The target was a DUF1850 domain-containing protein from Bacillaceae.

Target sequence: MQIYLPYNDTVFWEEKIQPHDTFYHEYLHSVELSPVREYFTVDEEFRMIATESWTKSFGAGLPYETKDHFEIVDGFFVIQDHRELEYLNILPSHLYPHSFYFGEESIDLSGELSGERIRIQVVHHE

Starting minibinder sequence: QSLNRRRRRILFGIWFHLRRKARRKGKDFDKLFDKAEEFEELFMDPDFSVEKLKEFVKNNKDLFKYASPEQMDKLKEILKEQ

The predicted pose of the binder on its target:
């Protein structure tokens, strides 16, 4: 799995990933100043799957579509999702924290890559 | 101002929803992601104006078609305010 900079054609970070491994990123809600997390897994075909989003708020009023697919855990709204991605697009803020987590690895995206368009992607290496 | 903060909370909720919709796959969704990030930059800019928001929505209908009816109603109310 890579953190890739598509506009610079650069691999910033890379680690081996296995089916059923999970990763997440966390950023600060720029209006509420509260954490937002998004969780992902990799399936048996090495496809990236969005699983959960954790937020203290998603703005005024929850949409009706979220009431059927969310829980409240430790004051977070937890939204279930099972959506395949080819890659995850991120644009880290220069003003607010944004971090990436995989196993024991942690990366300060806003400290290292602020203003850089990045992709988190699973690639085949030889 | 407090009104600007209330507007930003509504716009952030719309942005969060639109960005999640734009995280499908393919080149068209990369473009929608970029438009969603431009939307956040717009409402977080100290030089925000309702006229800039109106122009953005008009020029990016392909993005806002993914907004819920409730979100579009809230957006339309913001566009009427001074």
């Amino acid at each position: 799995m890579q953190i890739y900079l598509p506009y610079n054609d650069t691999v910033f970070w890379e680690e081996k990933i296995q089916p059923h491994d999970t990763f997440y990123h966390e950023y600060l809600h720029s209006v509420e100043l509260s954490p937002v997390r998004e969780y992902f897994t990799v399936d048996e075909e090495f496809r990236m799957i969005a699983t959960e989003s954790w937020t203290k708020s998603f703005g005024a009023g929850l949409p009706y579509e979220t009431k059927d697919h969310f829980e409240i855990v430790d004051g977070f709204f937890v939204i279930q999702d099972h959506r395949e991605l080819e890659y995850l697009n991120i644009l880290p803020s220069h003003l607010y924290p944004h971090s990436f987590y995989f196993g024991e690895e942690s990366i300060d995206l806003s400290g290292e890559l602020s203003g850089e368009r990045i992709r988190i992607q699973v690639v085949h290496h030889e | 101002q407090s009104l600007n903060r209330r507007r930003r909370r509504i716009l952030f909720g719309i942005w969060f929803h639109l960005r999640r919709k734009a995280r499908r796959k393919g080149k068209d969704f990369d473009k929608l992601f970029d438009k969603a990030e431009e939307f956040e930059e717009l409402f977080m800019d100290p030089d925000f104006s309702v006229e800039k928001l109106k122009e953005f929505v008009k020029n990016n209908k392909d993005l806002f078609k993914y907004a819920s009816p409730e979100q579009m109603d809230k957006l339309k109310e913001i566009l009427k305010e001074q």

All structures and binding changes described here were predicted by a computational model, and none was measured.

The first step was F12L + E40R, and according to the prediction this variant bound more weakly than the starting design. The binder's Phe12 had rested against target His29 and Val31, while its Glu40 hydrogen-bonded to target Ser30. Leucine offers less flat surface than phenylalanine, and arginine reverses the charge of glutamate. The variant could not be placed reliably on the target, so the responsible swap was unclear.

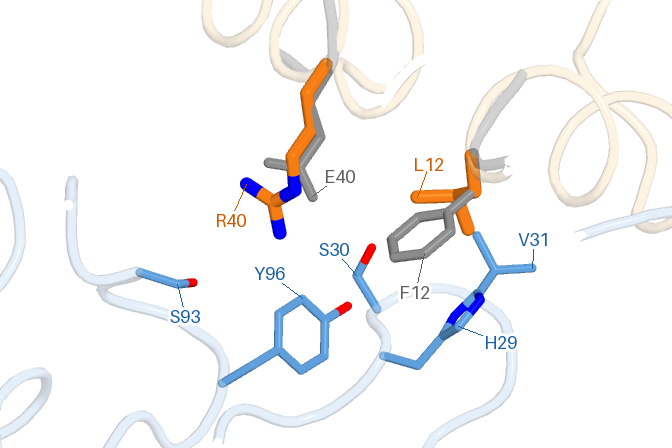
F12L + E40R laid onto the earlier pose near target His29, Ser30 and Val31, with old side chains gray, new ones orange and target residues blue. Here and below, any dashes link polar atoms that lie close in one sampled model; the discussion ignores those that don't recur across predictions.

D30F + D34Y + E37W was predicted to destabilize the complex. The binder's Asp30 had hydrogen-bonded to target Tyr87 and Asn89 and formed a salt bridge with Arg119. Its Asp34 had paired with target Arg117, and its Glu37 lay against target Leu91. No dependable pose emerged, perhaps because bulky, neutral rings could not replace acids facing an arginine-rich patch.

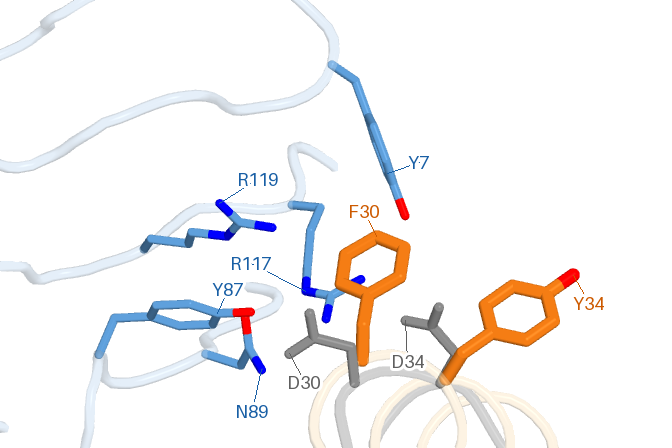
D30F and D34Y laid onto the earlier pose beside target Tyr87, Asn89, Arg117 and Arg119.

With R23K + G26R, the binder underperformed the current lead, still the starting design, in the model. In the binder's loop, Arg23 had paired with target Glu38 and leaned on Leu88, while Gly26 only grazed target Glu86. Lysine keeps the charge but has fewer hydrogen-bond donors, and replacing glycine restricts the backbone. Either might explain why the binding arrangement became uncertain.

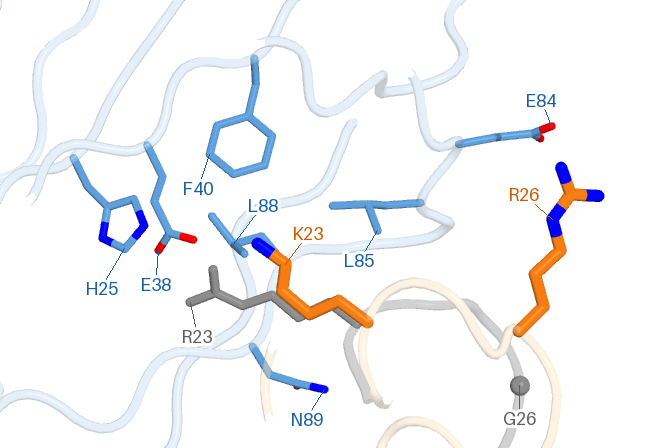
R23K + G26R laid onto the earlier pose near target Glu38, Glu84 and Leu88.

When F16H + R20I + F33W went into the binder, predicted affinity fell, and the model found no convincing placement. Binder Phe16 had touched target Val36 and Phe58, binder Arg20 had paired with target Asp81, and binder Phe33 had nestled against target Asn89, Ile90 and Arg117. The swaps made one ring more polar, removed a charge and enlarged another ring, and their effects could not be separated.

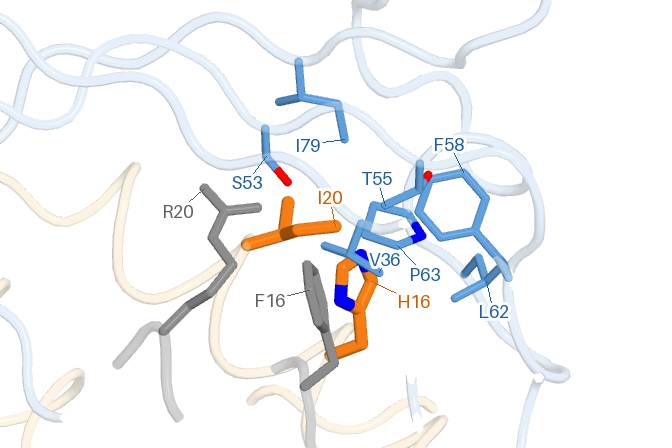
F16H and R20I with target Val36, Ser53, Phe58 and Pro63.

The F12L + D30E variant was computed to bind more loosely, with its position on the target unresolved. Glutamate preserves the charge of binder Asp30 but reaches one carbon farther, which might have upset the bonds to target Tyr87, Asn89 and Arg119. However, F12L had now appeared in two weaker variants, so losing the ring beside target His29 was also a plausible cause.

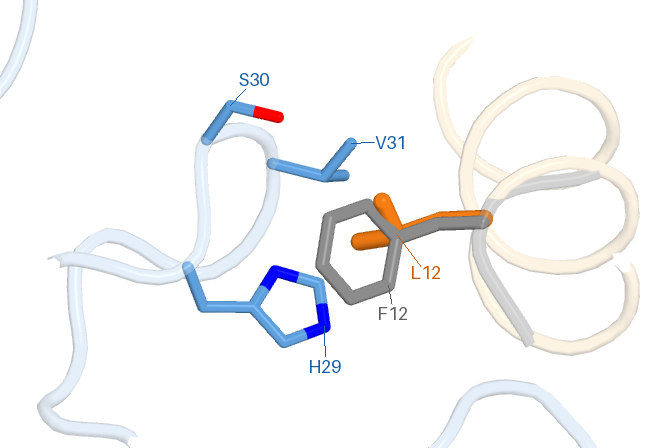
F12L laid onto the earlier pose beside target His29, Ser30 and Val31.

Relative to the current lead, F16N + E41R weakened the predicted association and left no trustworthy pose. The binder's Glu41 had made no lasting contact with the target, so suspicion fell mainly on position 16. A small, polar asparagine would probably cover the greasy side chains of target Val36 and Phe58 poorly.

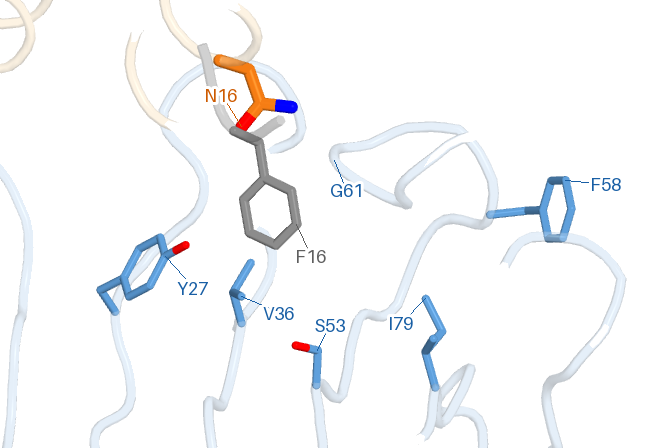
F16N among target Tyr27, Val36 and Phe58.

The prediction had F33I + E37A binding less well than the current lead. Both swaps trimmed the binder's second helix, where Phe33 had met target Asn89, Ile90 and Arg117 and Glu37 had met target Leu91. The new arrangement was uncertain, but the smaller side chains may have left this stretch of the target underpacked.

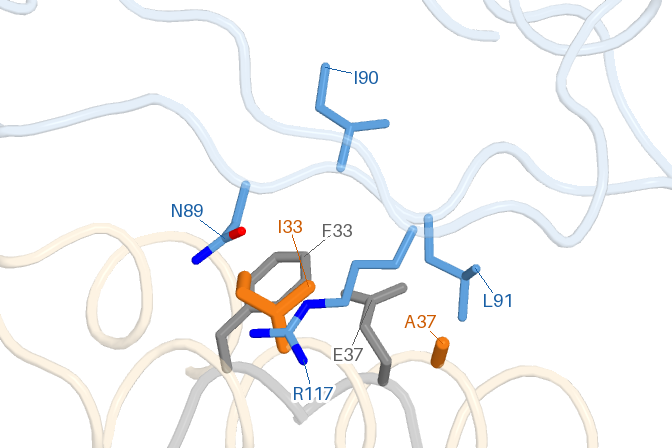
F33I + E37A facing target Asn89, Ile90, Leu91 and Arg117.

R5E + H17Y + K74A left the modelled stability of the complex about the same, and the starting design stayed. The binder lost a faint touch between Arg5 and target Val31, as well as the hydrogen bond from Lys74 to the backbone of target Ala60. Its Tyr17 merely brushed target Glu65, as histidine had, while its Gln71 gained contact with target Tyr64. These positions seemed peripheral, although small gains and losses could have cancelled.

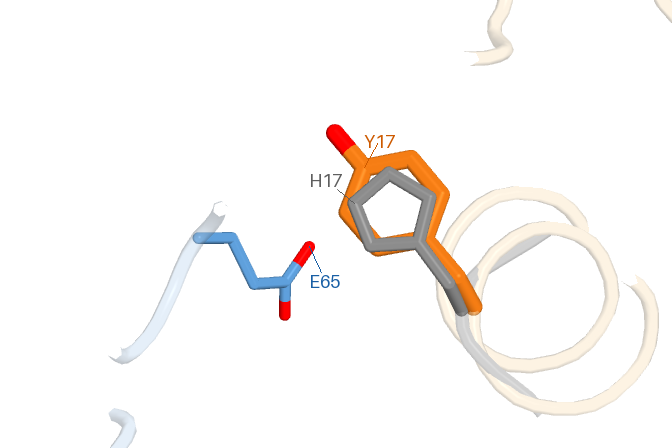
H17Y beside target Glu65.

Carrying F16Y + D30A, the binder fell short of the current lead in the calculation and could not be positioned with confidence. Alanine removed the carboxylate with which binder Asp30 had engaged target Tyr87, Asn89 and Arg119. Tyrosine kept a ring at binder position 16 but added a hydroxyl near target Val36 and Phe58. Since the lost acid might suffice as an explanation, this step said little about tyrosine.

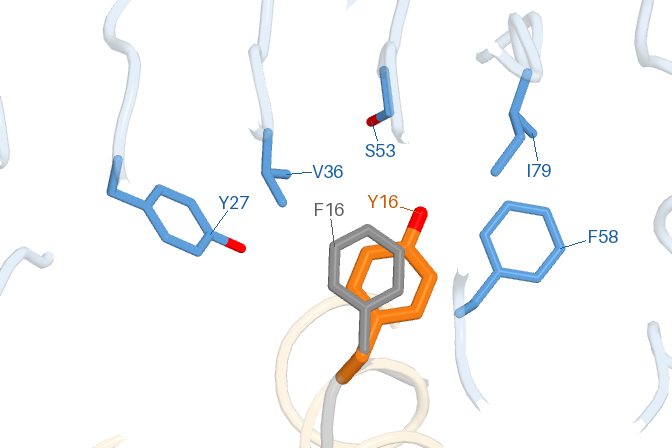
F16Y laid onto the earlier pose near target Tyr27, Val36 and Phe58.

Introducing R5W + F16L + E70L lowered the expected affinity, again without a reliable pose. Binder Arg5 had only skimmed target Val31, and binder Glu70 had only skimmed target Pro63 and Tyr64. The most substantial contact at stake was that of binder Phe16. Leucine is also hydrophobic, so the result hinted that size or shape mattered there.

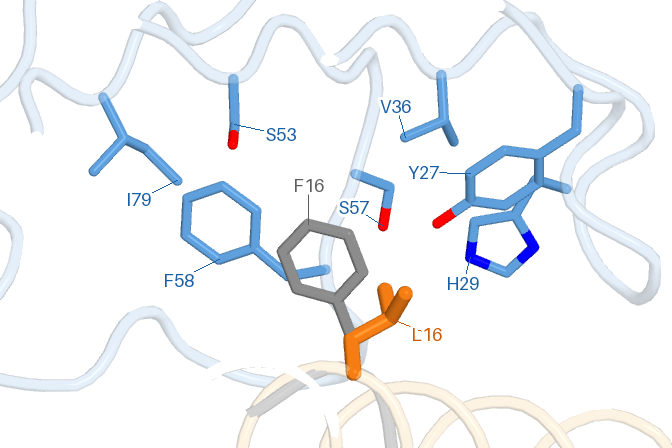
F16L laid onto the earlier pose near target Tyr27, Val36 and Phe58.

R9F + F16W was predicted to bind more tightly, and it became the current lead. Binder Phe9 gave up arginine's salt bridge with target Glu32 but spread across His29, Val31, Glu32, Ser57 and Gly59. Binder Trp16 traded the contacts with target Val36 and Phe58 for Ser53 and Ile79, and hydrogen-bonded to target Tyr27. Tryptophan combines a broad ring with an NH donor, which plausibly suited this partly polar site. Binder Asp34 also gained a hydrogen bond to target Tyr7. Neither swap could be credited separately.

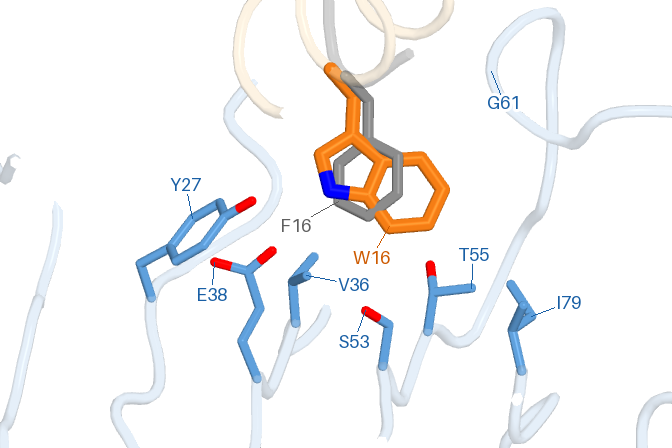
F16W with target Tyr27, Val36, Ser53 and Ile79.

Compared with that design, H17Y + E40R + M44E greatly strengthened the modelled association, and all three swaps were carried forward. Binder Tyr17 settled against target Glu65. Binder Arg40 hydrogen-bonded to the backbone of target Leu91, abandoning glutamate's bond to Ser30. Binder Glu44 now bonded to that serine, which methionine had only touched, and also lay against target Tyr96.

The acid serving target Ser30 had thus moved one turn along the binder's helix. This handover may explain why E40R fitted here, although its earlier appearance in a weaker variant had also been confounded by F12L.

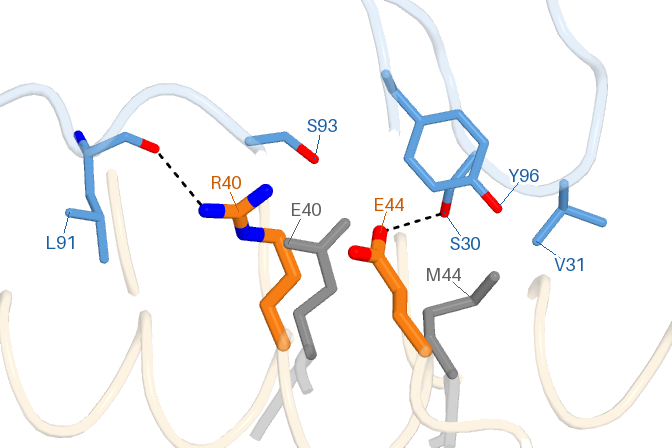
M44E and E40R near target Ser30, Leu91 and Tyr96.

According to the model, W15Y + W16F bound far more weakly than the current lead. Binder Trp15 had rested on target Tyr27, whereas Tyr15 found no steady partner. Binder Phe16 still touched that tyrosine but could not hydrogen-bond to it. The pose shifted, and binder Phe9 lost target His29 and Glu32. The two tryptophans together appeared to hold the first helix in place.

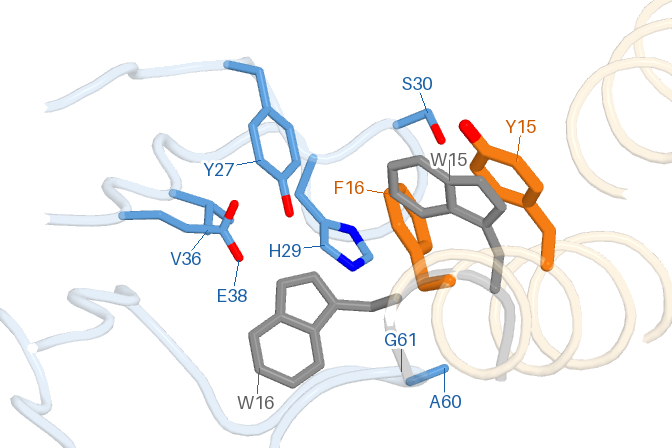
W16F and W15Y near target Tyr27, His29 and Gly61.

E41I + E44M + K74R strongly destabilized the predicted complex. Binder Met44 still touched target Ser30 but lost the hydrogen bond and the contact with Tyr96. Binder Ile41 made no lasting contact, and Arg40 let go of the backbone of target Leu91. A new bond from binder Arg74 to the backbone of target Ala60 did not compensate. The result supported a role for Glu44 without isolating it.

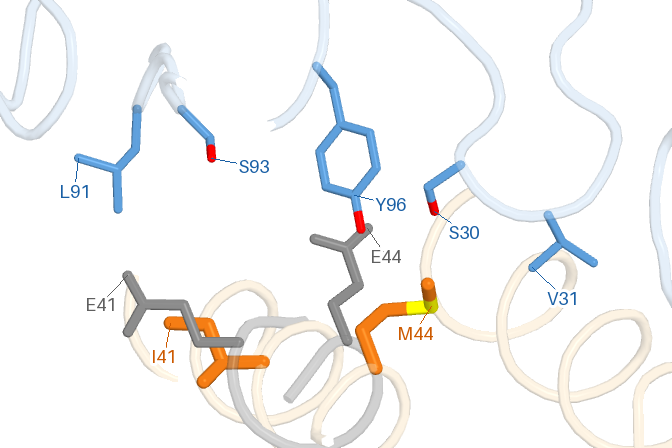
E44M and E41I near target Ser30, Leu91 and Tyr96.

With D30L + R40H, the binder was computed to perform far below the current lead, and no credible pose was found. Leucine could replace neither the hydrogen bonds of binder Asp30 nor its salt bridges, which by now involved both target Arg117 and Arg119. Histidine at binder position 40 was probably too short to reach the backbone of target Leu91.

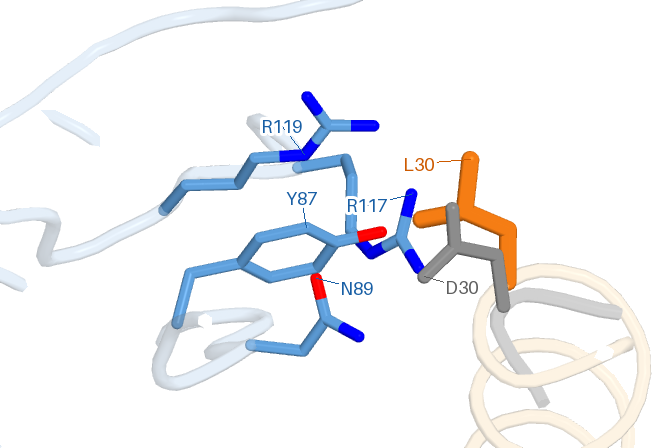
D30L laid onto the earlier pose beside target Tyr87, Asn89, Arg117 and Arg119.

When R20Y + G26A + R40E was introduced, predicted affinity dropped sharply and the placement became unreliable. Tyrosine removed the charge with which binder Arg20 had paired with target Asp81, and alanine may have stiffened the binder's loop. Glutamate at position 40 lacked arginine's donors for the backbone of target Leu91 and put another negative charge near binder Glu44. Any of these could have contributed.

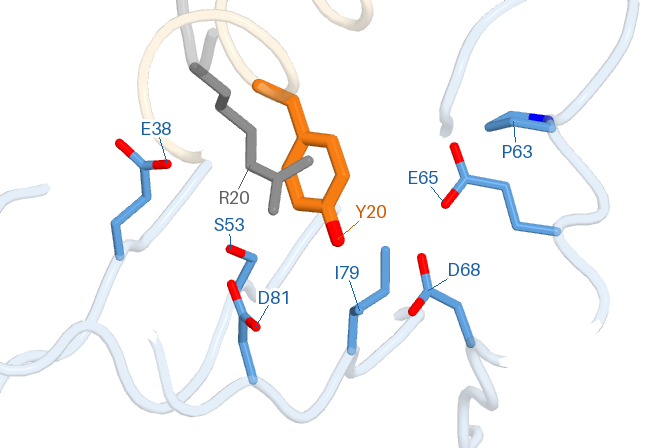
R20Y near target Glu38, Ser53 and Asp81.

Y17S + A22Q + K25F was expected to bind much like the current lead, which was retained. Binder Ser17 lost tyrosine's contact with target Glu65, binder Phe25 lost lysine's salt bridge with target Glu84, and position 22 stayed clear of the target. Those contacts seemed dispensable, suggesting that the earlier large gain owed more to Arg40 and Glu44 than to Tyr17.

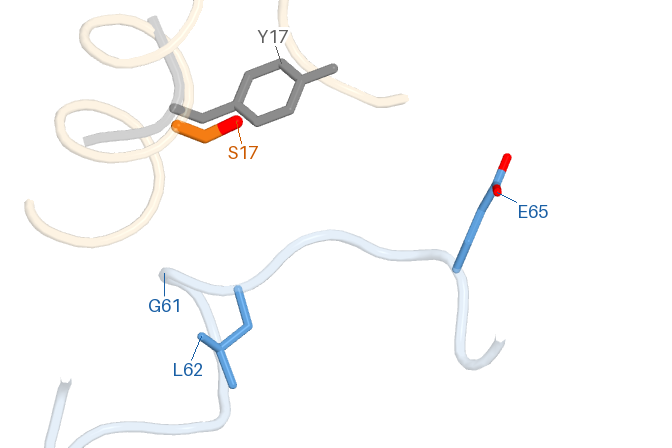
Y17S near target Gly61, Leu62 and Glu65.

Relative to the current lead, F9R + A22S strengthened the predicted association, and both swaps were kept. Binder Arg9 recovered its salt bridge with target Glu32 while lying along Val31 and Ala60. Binder Ser22 had no steady partner, though nearby Lys25 gained contact with target Glu86. The restored charge pair was the likelier cause, which also suggested that Trp16 had driven the gain from R9F + F16W.

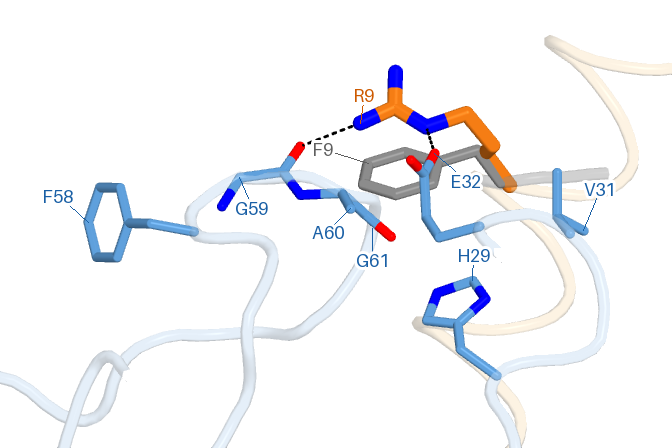
F9R with target Val31, Glu32 and Ala60.

Tried on this new lead, W15Y + W16F was again predicted to bind far worse. Binder Tyr15 lost touch with target Tyr27. Binder Phe16 gave up tryptophan's hydrogen bond to Tyr27 and its contacts with Leu62 and Pro63, moving toward target His29, Ser30 and Gly61. As the pose shifted, binder Arg5 lost target Val31 and binder Arg9 no longer lay against target Glu32. The tryptophan pair therefore seemed important with either residue at position 9.

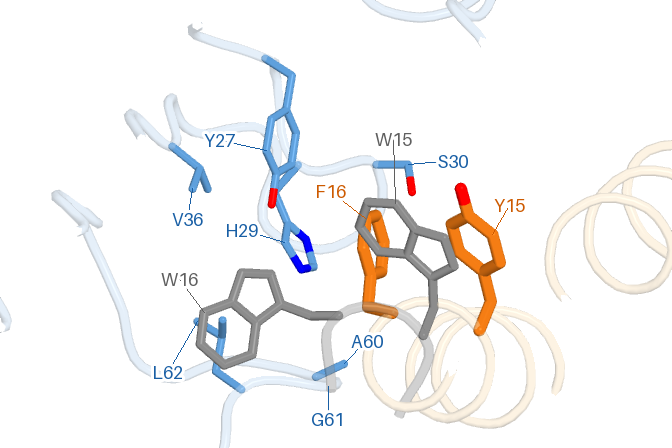
W16F and W15Y near target Tyr27, His29, Ser30 and Gly61.

The best design overall was the lead produced by F9R + A22S, which differed from the start by F16W + H17Y + A22S + E40R + M44E. It was predicted to bind far better than the starting design, with a confidently modelled interface.

Final sequence: QSLNRRRRRILFGIWWYLRRKSRRKGKDFDKLFDKAEEFRELFEDPDFSVEKLKEFVKNNKDLFKYASPEQMDKLKEILKEQ

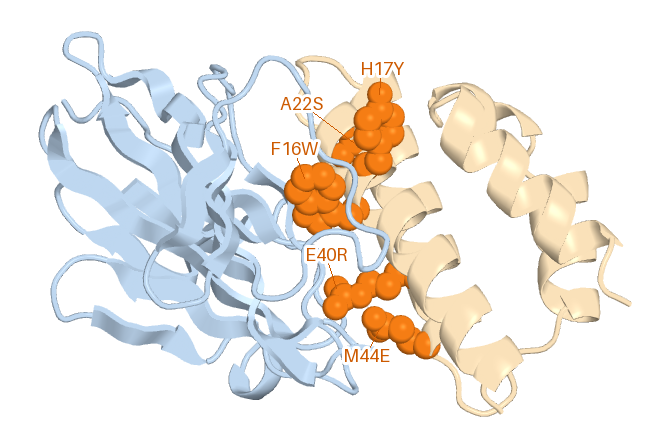
The whole final complex, with the target pale blue, the binder pale orange and side chains that differ from the start as orange spheres.

For this target, the predictions favored a first binder helix with large rings flanked by positive charges. Trp15 and Trp16 engaged target Tyr27, with Trp16 supplying a hydrogen bond, and Phe12 lay against target His29 and Leu62. Binder Arg9 paired with target Glu32, while Arg19, Arg20 and loop residue Arg23 met target Glu38, and Arg20 also reached Asp81.

On the second helix, the predictions favored acids at binder positions 30 and 34 opposite the target's Arg117 and Arg119 patch, phenylalanine at 33 against target Ile90 and Leu91, and glutamate at 44 for target Ser30. Arginine at 40 accompanied the largest gain, although its backbone bond did not persist in the final model. Binder positions 17, 22 and 25 appeared tolerant.

The predictions argued against shrinking the rings at binder positions 12, 15, 16 and 33, replacing Asp30, Arg20 or Arg23, and returning Glu44 to methionine. Because every swap was tested alongside others, these preferences remained inferences from combinations.